# Designing a helical minibinder against an Eggerthellaceae sortase-family protein

How do you grip a protein surface that is covered in charge? The target, an Eggerthellaceae protein from the family of sortases and related acyltransferases, offers a largely helical site where glutamates and lysines lie among a few hydrophobic side chains. Water already suits those charged groups well, so a binder has to make up for any water it displaces.

The target sequence: MVKPARKDAPMALEIRPYREEDLAGMLKVWNEVVEGGEAFPQIEPLTLEKAAEFFAAQTLSVVADLDGKVMGLYVLHPNNVGRCAHVGNASYAVASSVRGLGLGRALVEDSLAQAARKGFRGLQFNAVVAGNAGAIHLYEDLGFVRVGTVPGGFVNFMGGYEDIHIYYRDCVDTRRPC

The starting design, a 64-residue minibinder: MSELEEIKEKLEEIMRQLDDIMDIIAKAMNNGEYKEEAIEMFDDVSEIYNAVLRAYRKVEYLLR

Structure prediction before any mutation:
Amino acid sequence: MVKPARKDAPMALEIRPYREEDLAGMLKVWNEVVEGGEAFPQIEPLTLEKAAEFFAAQTLSVVADLDGKVMGLYVLHPNNVGRCAHVGNASYAVASSVRGLGLGRALVEDSLAQAARKGFRGLQFNAVVAGNAGAIHLYEDLGFVRVGTVPGGFVNFMGGYEDIHIYYRDCVDTRRPC
Amino acid sequence: MSELEEIKEKLEEIMRQLDDIMDIIAKAMNNGEYKEEAIEMFDDVSEIYNAVLRAYRKVEYLLR
Repeated sequence: MVKPARKDAPMALEIRPYREEDLAGMLKVWNEVVEGGEAFPQIEPLTLEKAAEFFAAQTLSVVADLDGKVMGLYVLHPNNVGRCAHVGNASYAVASSVRGLGLGRALVEDSLAQAARKGFRGLQFNAVVAGNAGAIHLYEDLGFVRVGTVPGGFVNFMGGYEDIHIYYRDCVDTRRPC
Repeated sequence: MSELEEIKEKLEEIMRQLDDIMDIIAKAMNNGEYKEEAIEMFDDVSEIYNAVLRAYRKVEYLLR
């Protein structure tokens, strides 16, 4: 019997709704992306109290649990109000220490399924920074379409202006009831 | 190694230690002892981490 070439024990990845005990880990991952100043429009990091309020207010907040640690997350909510509320929006955060392990893809795939289950007809991203080639490739590979670009719509951590792309995907393939 | 590379390495070690401290505080908080104090301590250490990360990003920018 041939074992695979030497590798560490398999990491157990679970994509699941958040629990109260996840808040500290979620805050660390969220604030890392906020402080990076290259992906999220938010400038202000969360405190634990504000994180508890923020994640509870979402339609759904989901974690990537990797070997018992929160290493990624997404939030899901309506993209806009009223007659536009049937389109969802999601934000994804992955800890820099575990990038390249497929967590981002797993989170986006889960969000498409959950958006359909929550009654959204599609997902829209309003501010995909043009320099974020990794996110762009992932979204397009998963069937998101670039519907527009806002020139200079993002100010990065060094004060430079970058373009942002608007992306959209129907949840038609994931809207079927479970 | 340049001074900026040495600064980068030192900031990385500081961030690793602060991350470990936050994990310890979170475990104590989830176990219920000193919950209000642990919440405040977690937010204090997180603020320090965020400040170090901002300095780290500037060093990365200067090294590119």

At the start, the binder's first helix sets Asp19, Met22 and Asp23 against target Lys28. Its second helix runs from target Leu48, past Glu32 and Glu35, to a loop bearing Phe157 and Met158. All structures here are computed, and every verdict on binding is a prediction from the modelled interface, not a measurement. Each mutant is built on the running best and compared with it.

1. What does tyrosine in place of Leu53 do? Computed binding goes up, and this mutant becomes the running best. On the binder's second helix, both side chains rest against target Glu32 and Glu35. The partners are unchanged, so the reason is uncertain, but a broad ring with a polar hydroxyl may cover glutamates more comfortably than leucine does.

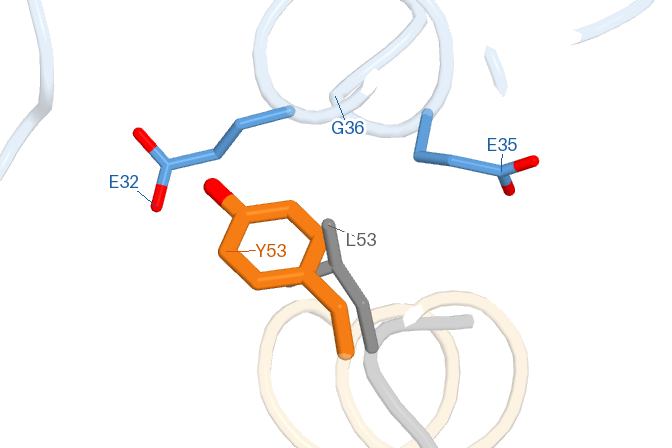
Tyrosine in place of Leu53, with the old side chain in gray, the new one in orange, and target Glu32, Glu35 and Gly36 in blue. Only one of the repeated predictions is pictured each time, with dashes for its possible hydrogen bonds; some don't hold up in repeat predictions, and the text doesn't count them.

2. How does leucine in place of Asn50 fare? It comes out ahead in the prediction and is carried forward. The asparagine, a helical turn from Tyr53, touches only target Glu35, while leucine also reaches Asn31 and Pro45. Broader nonpolar packing probably explains the gain, which comes even though binder Asp19 loses a salt bridge to target Lys69.

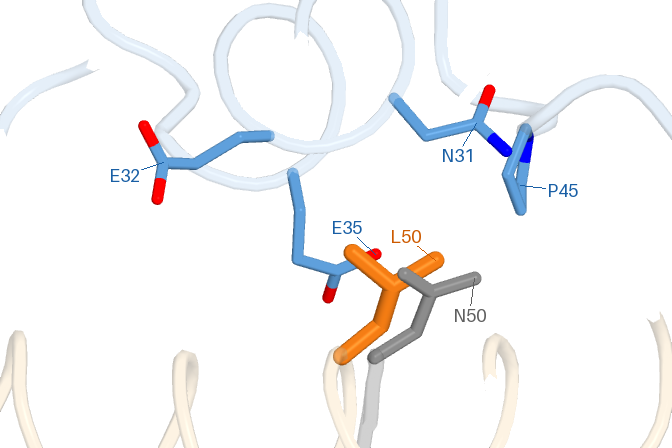
Leucine in place of Asn50, beside target Asn31, Glu32, Glu35 and Pro45.

3. What happens with glutamine in place of Asp19, arginine in place of Leu50 and glutamate in place of Arg54? The mutant is far less likely to bind, by the model, and is dropped. Beforehand, Asp19 pairs with target Lys28, Leu50 lies among target Asn31, Glu35 and Pro45, and Arg54 pairs with that same Glu35. The model cannot place the mutant reliably, so its contacts are unknown. Losing the leucine and bringing an acid near Glu35 are plausible causes, but no single edit can be blamed.

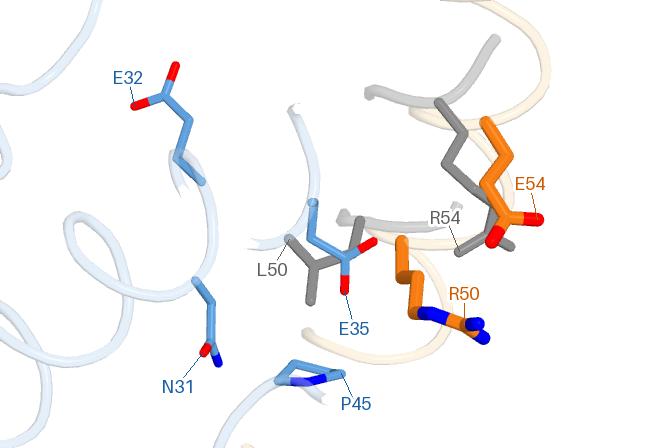
Arginine in place of Leu50 and glutamate in place of Arg54, with target Asn31, Glu32, Glu35 and Pro45.

4. What about lysine in place of Tyr49? This is a predicted loss, so the tyrosine stays. From the second helix it hydrogen-bonds to target Glu32, whereas lysine finds no lasting partner despite its complementary charge. Binder Arg57 also trades a salt bridge with target Glu38 for one with Glu35. The rigid ring may hold a polar group in position better than a flexible chain can.

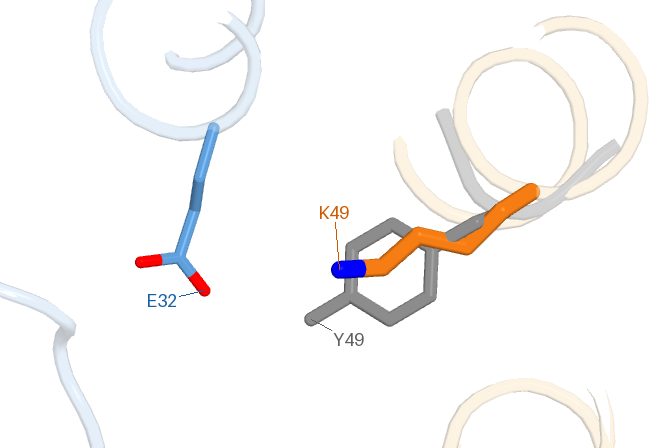
Lysine in place of Tyr49, near target Glu32.

5. What comes of serine in place of Lys10, asparagine in place of Ser46 and isoleucine in place of Lys58? Together they bring a predicted gain, and all three enter the running best. Ser46, in the middle of the second helix, only grazes target Asn31, but asparagine hydrogen-bonds to it and leans on target Leu27. Position 10 stays off the interface, and position 58 only skims the target's Phe157 loop either way. Elsewhere, binder Asp19 regains its bridge to target Lys69, and Tyr49 settles against target Glu32. Asn46 looks the likeliest contributor, though it is not tested alone.

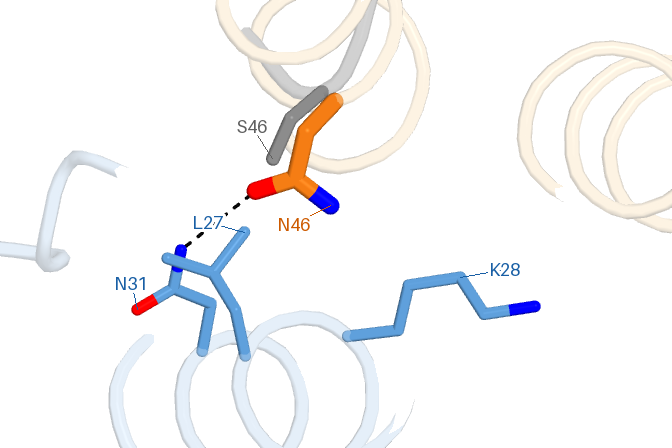
Asparagine in place of Ser46, with target Leu27, Lys28 and Asn31.

6. How does the model respond to threonine in place of Gln17? The prediction barely moves, and the edit is not kept. Neither side chain at this first-helix position holds a contact with the target. A salt bridge appears between binder Arg57 and target Glu35, without evident benefit.

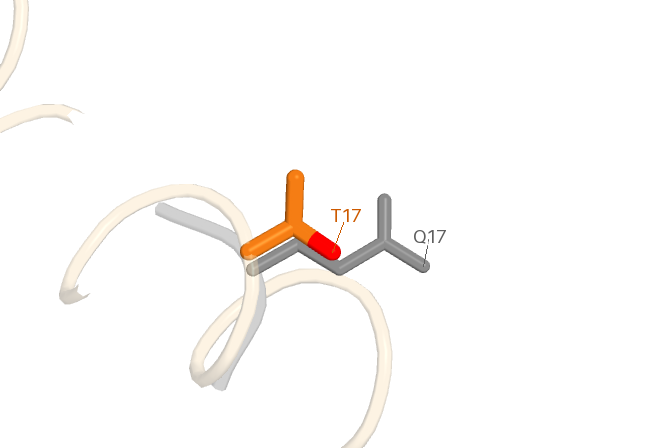
Threonine in place of Gln17, with no target residue close enough to draw.

7. Where do aspartate in place of Leu50, methionine in place of Arg54 and valine in place of Tyr61 lead? Computed binding goes down sharply, and the running best stands. Asp50 puts a negative charge against target Glu35 and gives up the leucine's contacts with Asn31 and Pro45. Met54 touches target Glu35 and Phe157 but cannot form the arginine's salt bridge. Near the helix end, Val61 keeps target Phe157 and loses Met158. Repulsion and lost packing at position 50 are a reasonable explanation, although the three effects cannot be separated.

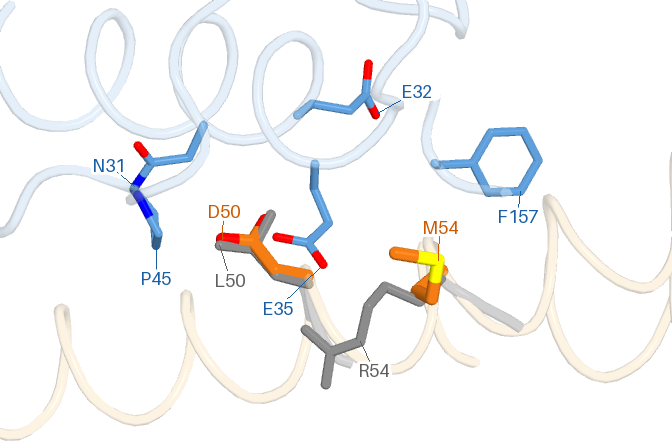
Aspartate in place of Leu50 and methionine in place of Arg54, with target Asn31, Glu32, Glu35, Pro45 and Phe157.

8. What is the effect of glutamate in place of Met22? It is predicted to be harmless, but no improvement, so methionine remains. Both residues lie along target Lys28, and glutamate adds a salt bridge to it. That lysine already pairs with binder Asp19 and Asp23, so another acid may have little to offer.

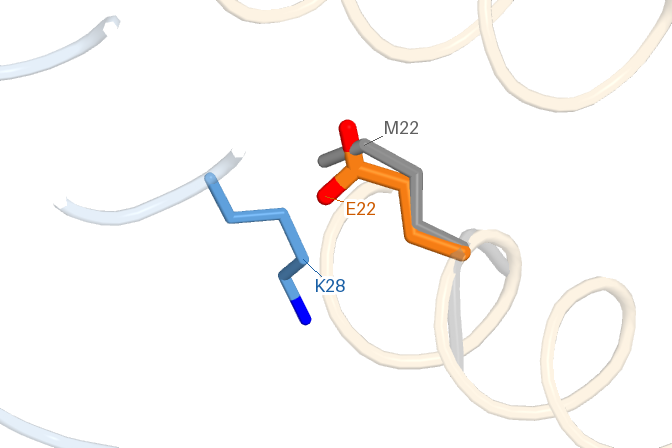
Glutamate in place of Met22, beside target Lys28.

9. What if glutamate in place of Met22 comes with serine in place of Asp19 and alanine in place of Met41? The prediction is about level, and none is adopted. Serine replaces the aspartate's salt bridges to target Lys28 and Lys69 with hydrogen bonding to Lys28, while Glu22 supplies a bridge to Lys28. Position 41 has no stable partner before or after. The new acid may be standing in for the old one.

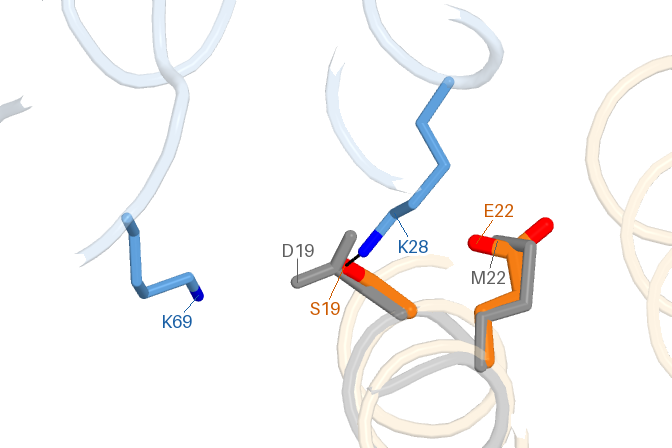
Serine in place of Asp19 and glutamate in place of Met22, with target Lys28 and Lys69.

10. How does methionine in place of Glu47 compare? Computed binding holds about steady, and glutamate is retained. On the second helix, Glu47 makes no persistent contact, while methionine reaches target Pro45. Binder Leu50 already touches that proline, so further cover may be worth little.

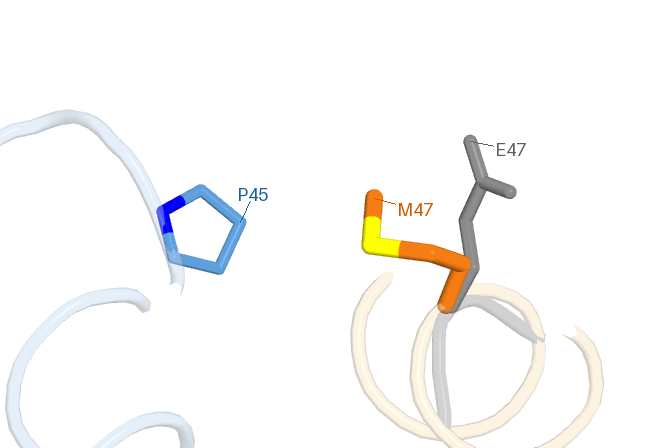
Methionine in place of Glu47, near target Pro45.

11. What follows from isoleucine in place of Phe42? The mutant is about as likely to bind, by the model, and the running best is unchanged. The phenylalanine spans target Ala24, Leu27, Lys28 and Leu48, while isoleucine keeps only Ala24 and Leu48. Target Lys28 also loses its bridge to binder Asp23 and gains packing from Asp19. The contacts do not clearly explain this tolerance, though a smaller hydrophobic group may be enough here.

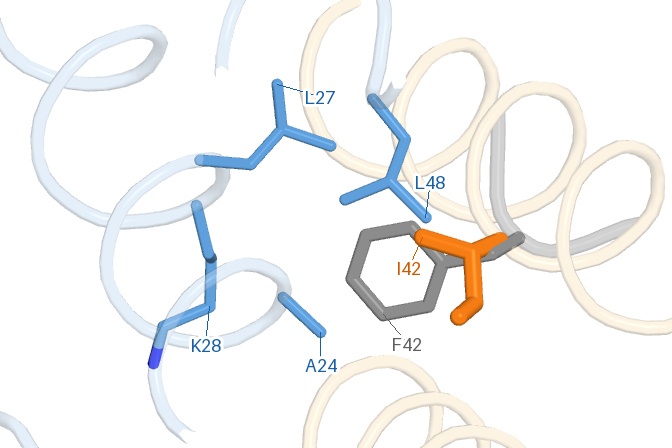
Isoleucine in place of Phe42, with target Ala24, Leu27, Lys28 and Leu48.

12. What does glutamate in place of the binder's Lys35 bring? There is no clear predicted change, and lysine stays. Although this second-helix residue pairs with target Glu20 in the starting model, it has no steady partner in the running best, and neither does its replacement. That probably explains why reversing the charge matters so little.

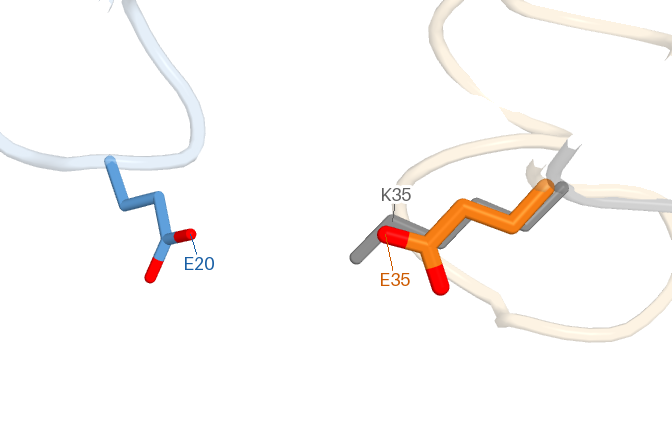
Glutamate in place of binder Lys35, with target Glu20.

13. And lysine in place of Arg54? It roughly ties in the prediction and is set aside. Lysine still rests against target Glu35 but lacks the arginine's salt bridge, while binder Arg57 gains a hydrogen bond to the backbone of target Gly36. The bridge at position 54 therefore seems dispensable, at least while a long, positive side chain remains.

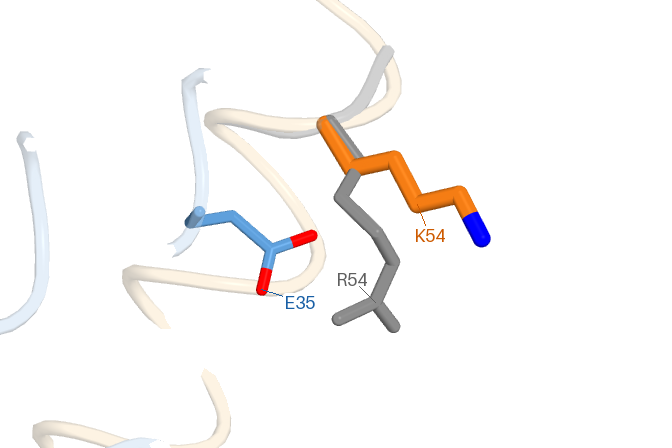
Lysine in place of Arg54, beside target Glu35.

14. How do methionine in place of Glu9, glutamate in place of Met22 and methionine in place of Glu47 fare together? The combination is predicted to be neutral and is not carried forward. Glu22 again bridges to target Lys28, and position 9 remains off the interface. This time Met47 has no lasting contact, which suggests that its hold on target Pro45 is marginal.

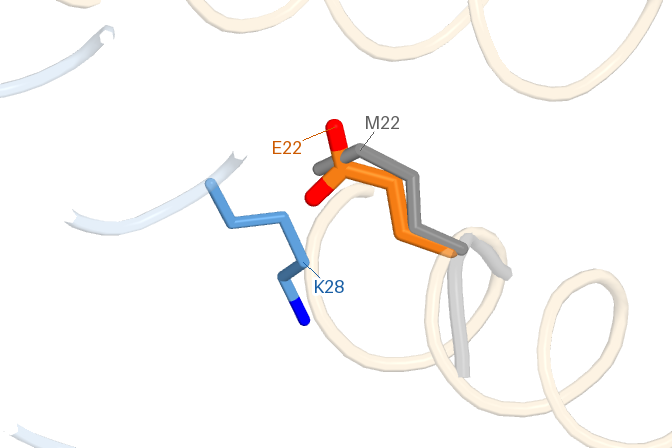
Glutamate in place of Met22, shown with target Lys28.

15. What does arginine in place of Tyr49 do? It comes out behind in the prediction, and tyrosine is kept. Arginine forms a salt bridge with target Glu32, but the tyrosine both hydrogen-bonds to that residue and lies against it. Binder Asp19 also loses its bridge to target Lys69. Since lysine falls behind here too, the ring's fit appears to matter more than an opposite charge.

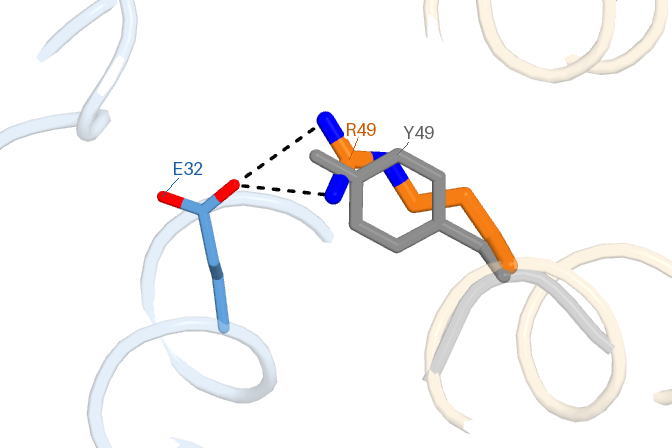
Arginine in place of Tyr49, near target Glu32.

The best design overall is the fifth mutant, which carries Ser10, Asn46, Leu50, Tyr53 and Ile58. By the model, it is far more likely to bind than the starting design, and its interface is predicted with confidence.

Its sequence: MSELEEIKESLEEIMRQLDDIMDIIAKAMNNGEYKEEAIEMFDDVNEIYLAVYRAYRIVEYLLR

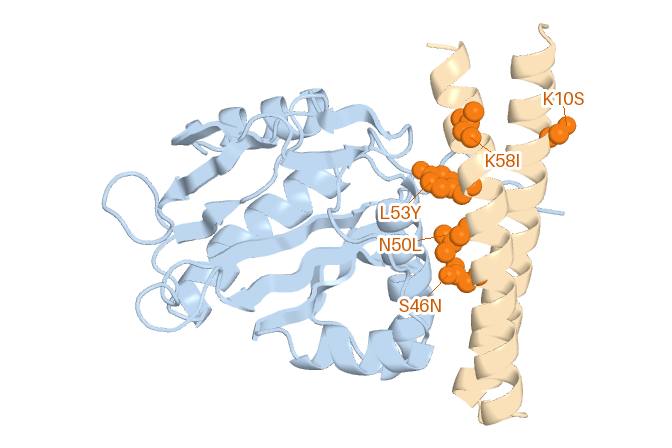
The whole final complex, with the target in pale blue, the binder in pale orange and the side chains that differ from the start as orange spheres.

So what does this target want from a binder? Along the target's Glu32 and Glu35, the predictions favor side chains that pack well: tyrosines at binder positions 49 and 53, and leucine at 50. Asparagine at 46 fits against target Leu27 and Asn31, though its support comes from a combined mutant. Arginine or lysine serves at 54, and binder Arg57 and Tyr61 extend the interface to the target's Phe157 loop.

At the other end, binder Met29, Ile39 and Phe42 gather around target Leu48, with isoleucine tolerated at 42, while Asp43 hydrogen-bonds to that leucine's backbone. Acids at 19 and 23 meet target Lys28 and Lys69, with some apparent freedom in their arrangement. The predictions argue against trading Tyr49 for a positive residue, and strongly against combinations that put a charge at 50 while removing the positive one at 54. They give little reward for extra contacts to target residues that the binder already engages.